Student: What surface of the target does this nanobody cover?

Tutor: It covers a helical patch and the neighbouring loops of a putative zinc ribbon domain-containing protein from Eubacteriales. Aromatic and sulfur-containing side chains lie there among polar and charged ones. All structures and binding effects here are computed predictions, and experiments might show something different.

Student: The target sequence is: MDMMEMKDMKICQSCGMPMKEDQFGTNADGSKNDTYCCYCYKDGEFAQNCTMEEMADFCAPFEVEGGRSKTVEEAKEGLMTYFSTLLRWKEK

The starting nanobody is: QVQLQESGGGLVQAGGSLRLSCAASGNTSNINNNGWYRQAPGKEREFVAAIKFGVETAYADSVKGRFTISRDNAKNTVYLQMNSLKPEDTAVYYCASGFGTYWGQGTQVTVSS

Modelled complex:
Amino acid sequence: MDMMEMKDMKICQSCGMPMKEDQFGTNADGSKNDTYCCYCYKDGEFAQNCTMEEMADFCAPFEVEGGRSKTVEEAKEGLMTYFSTLLRWKEK
Amino acid sequence: QVQLQESGGGLVQAGGSLRLSCAASGNTSNINNNGWYRQAPGKEREFVAAIKFGVETAYADSVKGRFTISRDNAKNTVYLQMNSLKPEDTAVYYCASGFGTYWGQGTQVTVSS
């Protein structure tokens, strides 16, 4: 894994996706938002009103499919921990 | 805000095939992140298949090689092709969208032996 490429990419603060510029979300005025991706944030609002746990539940099978976790339960625990560090989900 | 409508369920003999459809409508559609789940009577709802960002797929082990999730962007519709059906596939099948935010009402699939 190229650490320089990972260091330069913006990470969606909702779903954790590394973003290229064509994957940025949009603000209410139509300008690009580089905090959240286009799948999560459009026109200044989150595209879905899910909980952090619901997003982790949805994403967990993909961690298993990609070989990063052995089970969905392990994947969900890791995702819940990771998502809790992201701006959308962290406690204020 | 998003409505999901499942169709394509029914009664089928073991070894048969069905194709489920999930049509999305409404103001905002996040159909890039869709899943299929199922629930048999007296059991917990379980994961079947999902597609993330419109391209990445994942399947429960119990359906791998038999079921295929796909998407038609032009129709805002997600499909579940179910082949080689077994009686243990009998359940109500639900589609979900928006990382699990929106859910359909479900469609019954009954596989007779």

Numbering runs sequentially along each chain, with no antibody scheme. Is binding preserved in the F53L/T57L/Y59W mutant?

Tutor: No, it's predicted to fall sharply. In the binder's CDR2 loop, Leu53 keeps the target's Met17 and Tyr39 but loses Cys15. Leu57 stays peripheral, while Trp59 leans more closely on target Glu65. These modest shifts don't explain so large a drop. The starting design remains the current lead, and only an improvement replaces it.

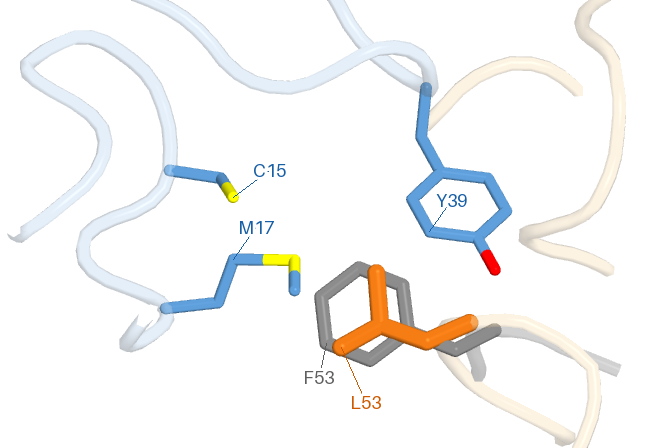
F53L beside target Cys15, Met17 and Tyr39, with the old side chain gray, the new one orange and target residues blue. These views use one predicted model apiece and draw its polar contacts as dashes; the text follows the consensus of the predictions, so the two can differ.

Student: If the current lead acquires N32L/E56L, which way does binding move?

Tutor: Downward, the prediction says. Leu32 in CDR1 still meets target Tyr39, and Leu56 in CDR2 still meets target Phe62. Neither gains a partner, so these sites may be better served by polar side chains that also interact well with water.

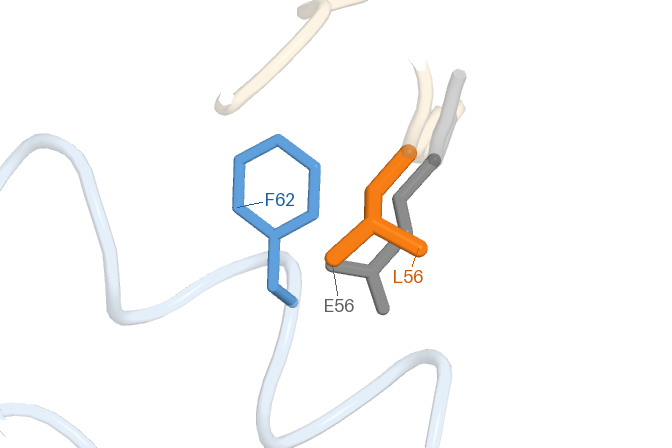
E56L beside target Phe62.

Student: How does F53L/G98D/F99K change affinity?

Tutor: It greatly lowers predicted affinity, and the nanobody has no reliable placement. In the current lead, Phe99 of CDR3 nestles against the target's Cys40, Gln48, Met55 and Phe58. Bringing charges to this largely nonpolar patch may be costly, though no single edit can be blamed.

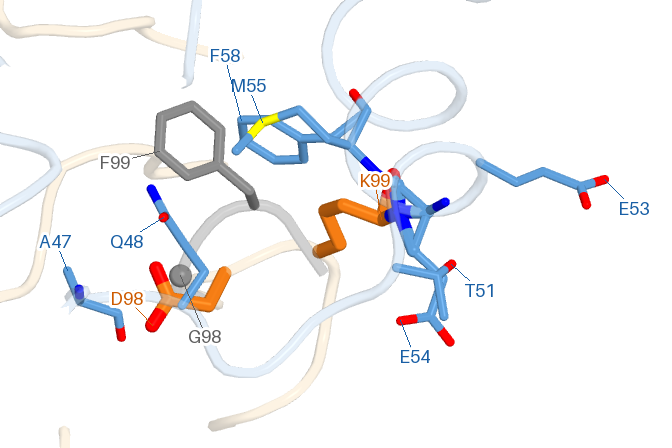
F99K and G98D with target residues including Gln48, Glu54, Met55 and Phe58.

Student: Does binding survive N33V/G98Y?

Tutor: It's predicted to be much reduced, with no dependable bound arrangement. Beforehand, binder Asn33 rests on target Phe58, and binder Gly98 just grazes target Gln48 and Cys50. Tyrosine may crowd that spot or disfavor a backbone turn that glycine allows.

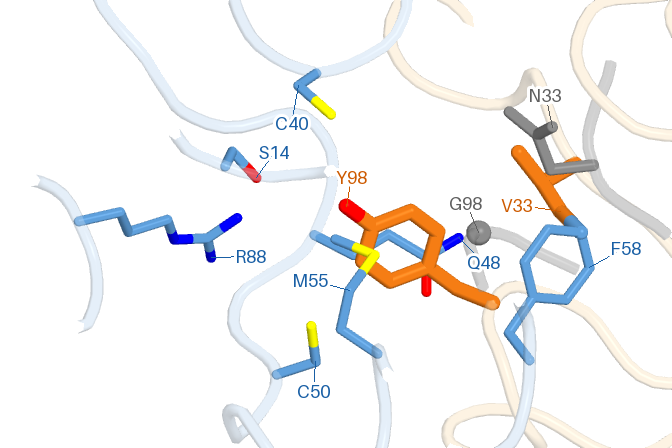
G98Y and N33V with target residues including Gln48, Cys50 and Phe58.

Student: Suppose the current lead takes on N32Y/A50H/E56W. Where does binding go?

Tutor: Far downward in the prediction, and the new contacts are too uncertain to read. All three side chains grow. The binder's small Ala50 sits against target Phe58 and Phe62, so histidine there could plausibly hold the surfaces apart.

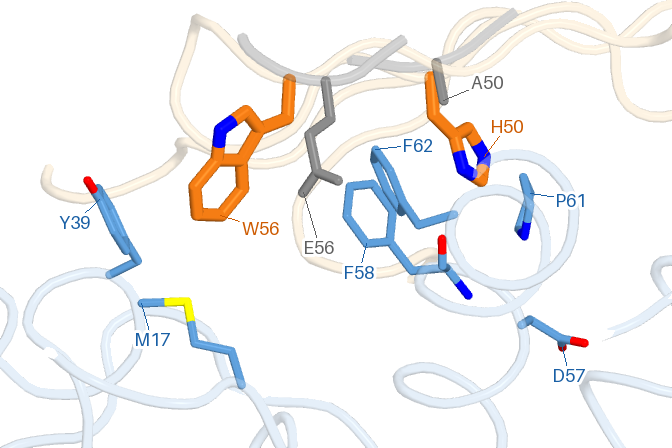
A50H and E56W with target residues including Phe58, Pro61 and Phe62.

Student: What does I51R/F99A do to affinity?

Tutor: It's expected to lower it. Binder Arg51 remains marginal, while Ala99 loses target Cys40. The binder's Ala50 also leaves target Phe58, although its Asn30 gains target Ala47. Thinner nonpolar contact may contribute, as may the added charge.

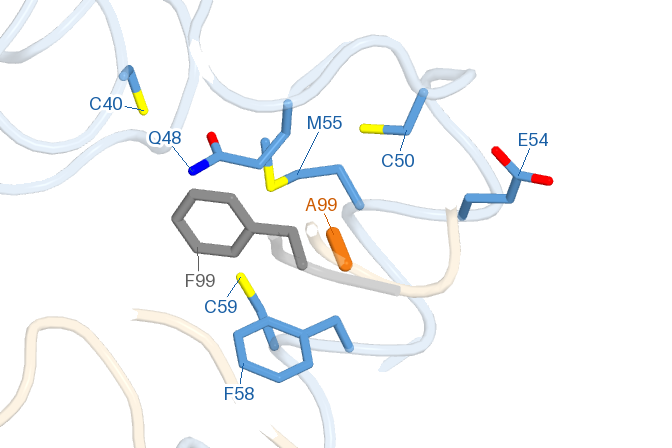
F99A with target residues including Cys40, Gln48, Met55 and Phe58.

Student: Is binding retained with A58G/G98R/G100R?

Tutor: No, the predicted loss is large, and no trustworthy complex emerges. Binder Ala58 gives up the methyl group at its contact with target Pro61, Phe62 and Glu65. Meanwhile, two CDR3 glycines become long and charged, which might distort that loop.

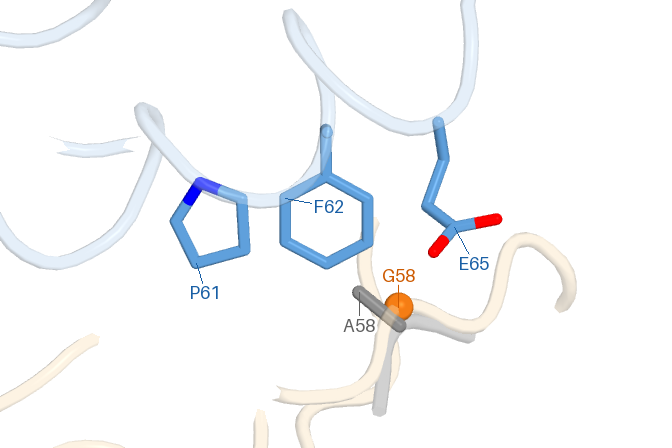
A58G beside target Pro61, Phe62 and Glu65.

Student: Which direction would N30L/G35S/E56W take binding?

Tutor: Downward, as modelled. Binder Asn30 hydrogen-bonds to target Gln48 and the Tyr39 backbone; leucine has no polar side-chain group, and those bonds vanish. Binder Trp56 stays on target Phe62, but the binder's Ser35 and Ala50 slip from target Phe58. Binder Phe99 gains target Cys50, apparently too little to compensate.

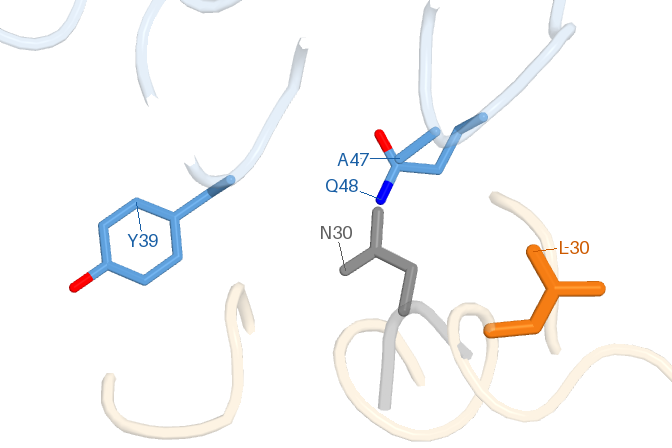
N30L beside target Tyr39, Ala47 and Gln48.

Student: How does N32S/F53Y/F99L affect affinity?

Tutor: It lowers computed affinity. The binder's shorter Ser32 only skims target Tyr39, its Tyr53 loses target Cys15, and its Leu99 trades target Cys40 for Cys50. A looser fit against the target's loops is one possible reading.

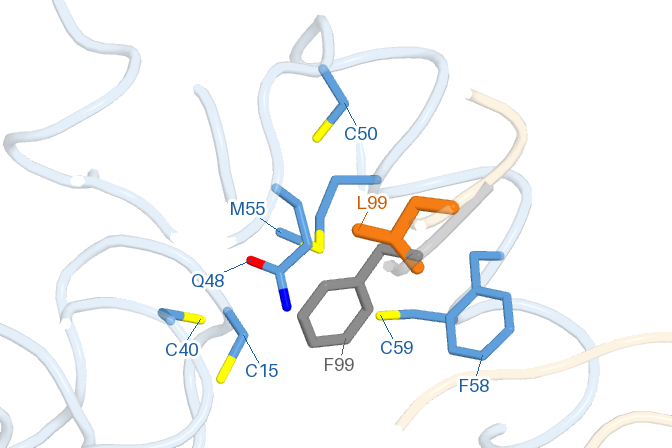
F99L with target residues including Cys40, Cys50, Met55 and Phe58.

Student: Is binding preserved in the A50V/E56I/T57R mutant?

Tutor: No, it's predicted to drop steeply, leaving the binding geometry unresolved. All three binder positions originally lie near target Phe62. Branched valine may be too bulky at position 50, as histidine may be, but the accompanying edits prevent a firm assignment.

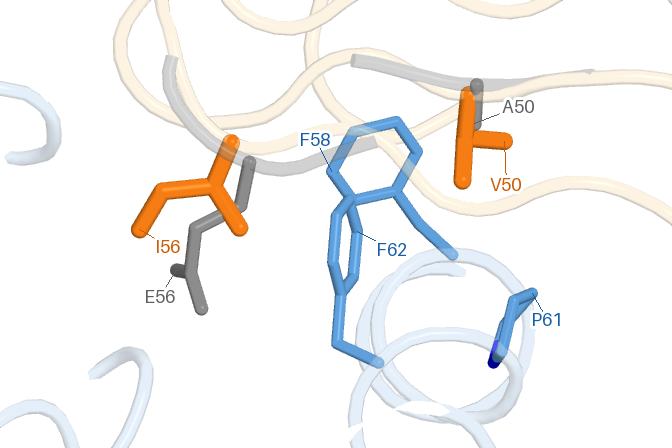
A50V and E56I beside target Phe58, Pro61 and Phe62.

Student: If the current lead acquires N33V/N34V, where does binding move?

Tutor: Probably nowhere; the prediction stays about flat. In CDR1, Val33 rests on target Phe58 and Val34 brushes it, much as the asparagines do. Added hydrophobicity seems to buy nothing here, and the edits aren't kept.

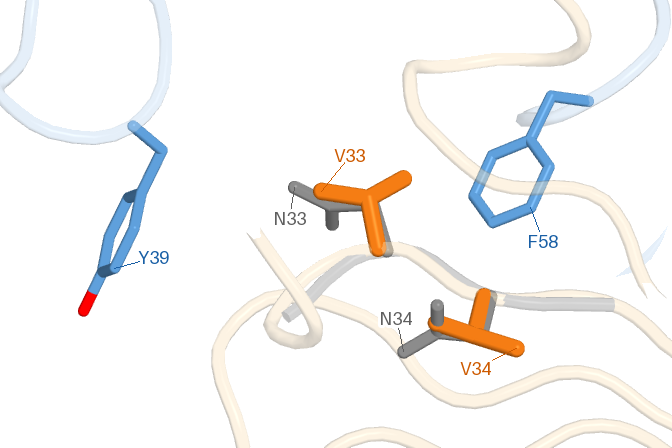
N33V and N34V beside target Tyr39 and Phe58.

Student: How does F53W/F99S change affinity?

Tutor: It leaves predicted affinity roughly unchanged, so the current lead stands. Binder Trp53 keeps target Cys15 and Tyr39 but loses Met17. Binder Ser99 holds target Met55 and Phe58, exchanging Cys40 and Gln48 for Cys50. The binder's Asn30 and Asn33 gain target Ala47 and Gln48, respectively. Compensation may explain why the ring at 99 is dispensable here.

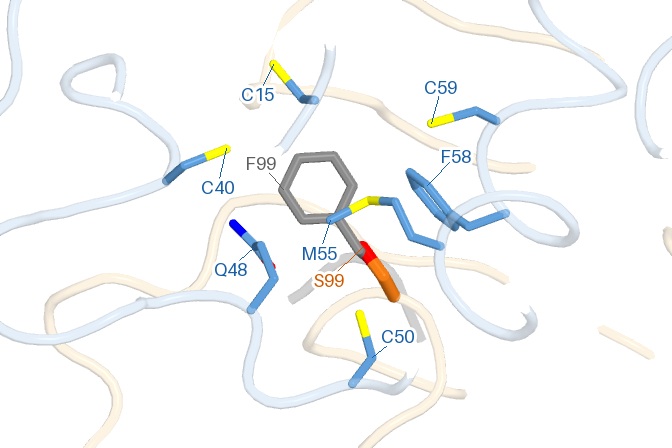
F99S with target residues including Cys50, Met55 and Phe58.

Student: Does binding hold in the F53L/G100D mutant?

Tutor: No, it's expected to weaken greatly, and the nanobody's position becomes uncertain. Binder Gly100 lies by target Phe58, on a helix that also carries Glu54 and Asp57. Aspartate could be repelled by those acids, though F53L may contribute too.

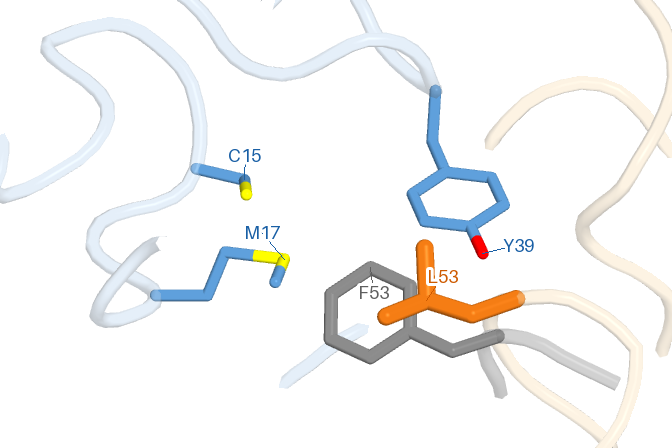
F53L beside target Cys15, Met17 and Tyr39.

Student: With G98S/F99L added, which way would binding go?

Tutor: Downward, according to the prediction. Binder Ser98 merely grazes target Gln48 and loses glycine's faint touch on Cys50. Binder Leu99 again swaps target Cys40 for Cys50. Either lost glycine flexibility or leucine's different shape could be responsible.

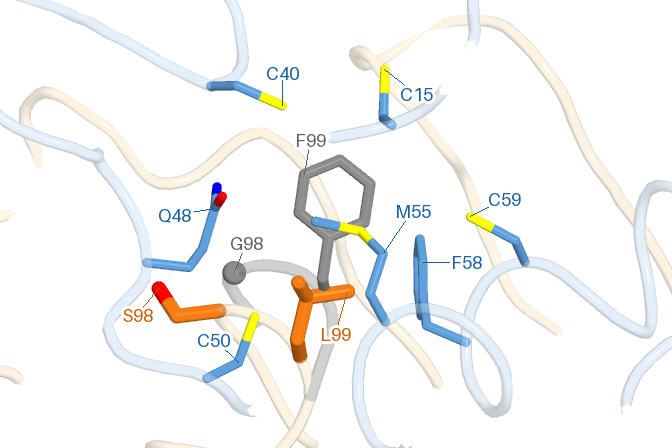
F99L and G98S with target residues including Cys40, Gln48 and Cys50.

Student: What does F53M/T57D/G100Y do to affinity?

Tutor: It lowers modelled affinity drastically, with no credible bound structure to inspect. Binder Asp57 would put an acid near target Glu65, and binder Tyr100 a rigid ring near target Phe58. Repulsion and crowding are possible, but both are conjecture.

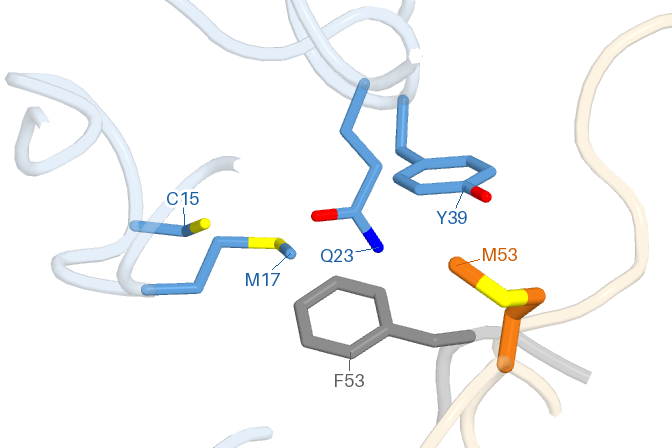
F53M beside target Cys15, Met17, Gln23 and Tyr39.

Student: Is binding preserved with F53N/T57V?

Tutor: Preserved and improved, in the prediction, so this mutant becomes the current lead. Binder Asn53 keeps target Met17 and Tyr39 while losing Cys15. Binder Val57, like threonine, hardly reaches target Phe62 and Glu65. The contacts don't explain the gain, but they suggest that position 53 needs neither a ring nor its Cys15 contact.

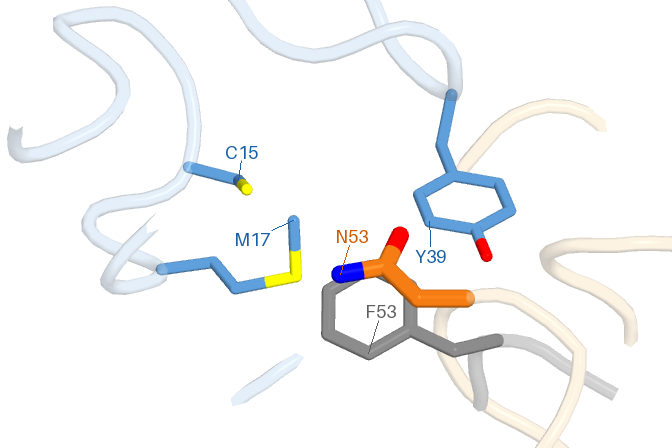
F53N beside target Cys15, Met17 and Tyr39.

Student: If this lead acquires I51M/A58P/G98D, where does binding head?

Tutor: Steeply downward, as computed, with no settled docking arrangement. Proline restricts the backbone and removes its amide hydrogen where binder Ala58 meets target Pro61, Phe62 and Glu65. That could disturb the fit, as could replacing binder Gly98 again.

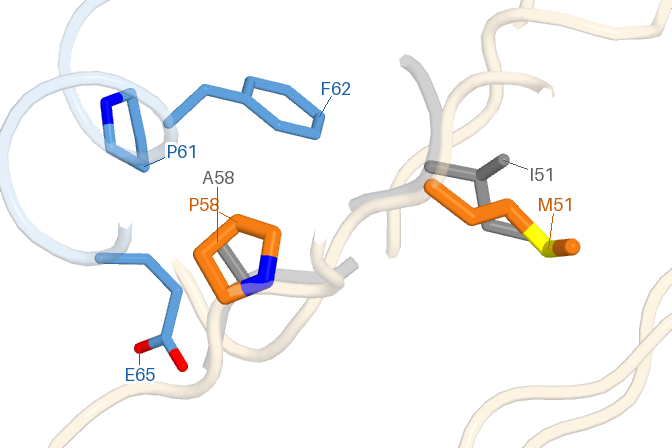
A58P and I51M beside target Pro61, Phe62 and Glu65.

Student: How does K52R/G100L/T101S change affinity?

Tutor: It raises predicted affinity, and all three edits join the current lead. Binder Leu100 lies against target Glu54, Asp57 and Phe58, on a helix that glycine scarcely reaches. Binder Ser101 exchanges threonine's contact with target Gln48 for contact with Cys50, including a hydrogen bond to its backbone. Binder Arg52 keeps target Phe58 and Phe62, though near the target's likewise positive Arg68. The fuller CDR3 contact plausibly drives the gain, but no edit is isolated.

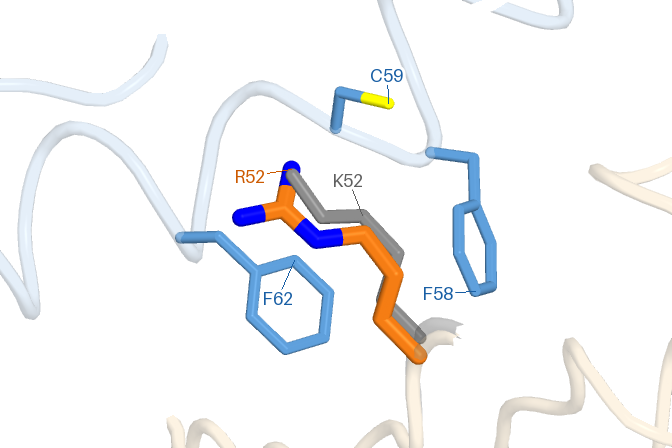
K52R beside target Phe58, Cys59 and Phe62.

Student: Is binding maintained in the N30S/N34D/E56N mutant?

Tutor: Maintained and predicted to improve, so these edits are kept too. In the lead being edited, binder Asn30 only brushes target Gln48. Ser30 hydrogen-bonds to the backbone of target Ala47 and, through its own backbone, to Gln48. Binder Asn32 gains hydrogen bonds to target Gln48 and the Tyr39 backbone, and binder Arg52 reaches target Met17. The binder's Asp34 and Asn56 keep their predecessors' contacts, while its Ser101 sits less snugly on target Cys50. The richer CDR1 bonding may account for the improvement.

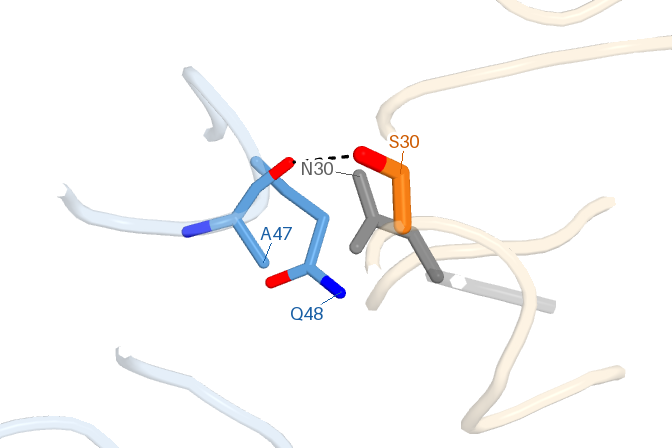
N30S beside target Ala47 and Gln48.

Student: Which design comes out best overall?

Tutor: The one carrying N30S/N34D/K52R/F53N/E56N/T57V/G100L/T101S, which is predicted to bind far better than the start. Its sequence is: QVQLQESGGGLVQAGGSLRLSCAASGNTSSINNDGWYRQAPGKEREFVAAIRNGVNVAYADSVKGRFTISRDNAKNTVYLQMNSLKPEDTAVYYCASGFLSYWGQGTQVTVSS

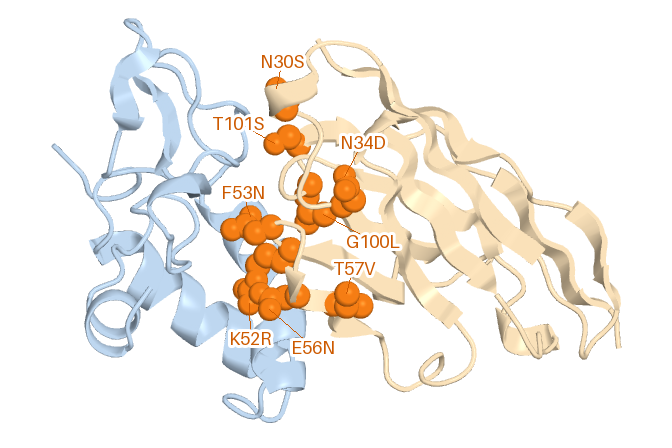
The whole final complex, with the target pale blue, the binder pale orange and side chains that differ from the start as orange spheres.

Student: So what does this target want from a binder?

Tutor: The predictions favor close coverage of the target's Phe58 and Phe62, using small Ala50 and Ala58, long Arg52 and polar Asn56 from the binder. In CDR3, Phe99 fills the patch around target Cys40, Met55 and Phe58, although serine is tolerated there alongside Trp53. Aliphatic Leu100 extends that coverage along the helix. From the framework, Phe47 meets target Pro61, and Lys64 forms a salt bridge with target Glu65.

Along the target's loops, they favor compact polar residues and hydrogen bonds. The binder's Ser30, Asn32, Asn53 and Ser101 together engage target Tyr39, Ala47, Gln48 and Cys50, often through backbone atoms.

They disfavor replacing binder Gly98 or Ala58, enlarging Ala50, putting hydrophobic residues at 30 or 56, and placing a charge at 98 through 100 or tyrosine at 100. Because every mutant combines edits, these preferences remain inferences about individual positions.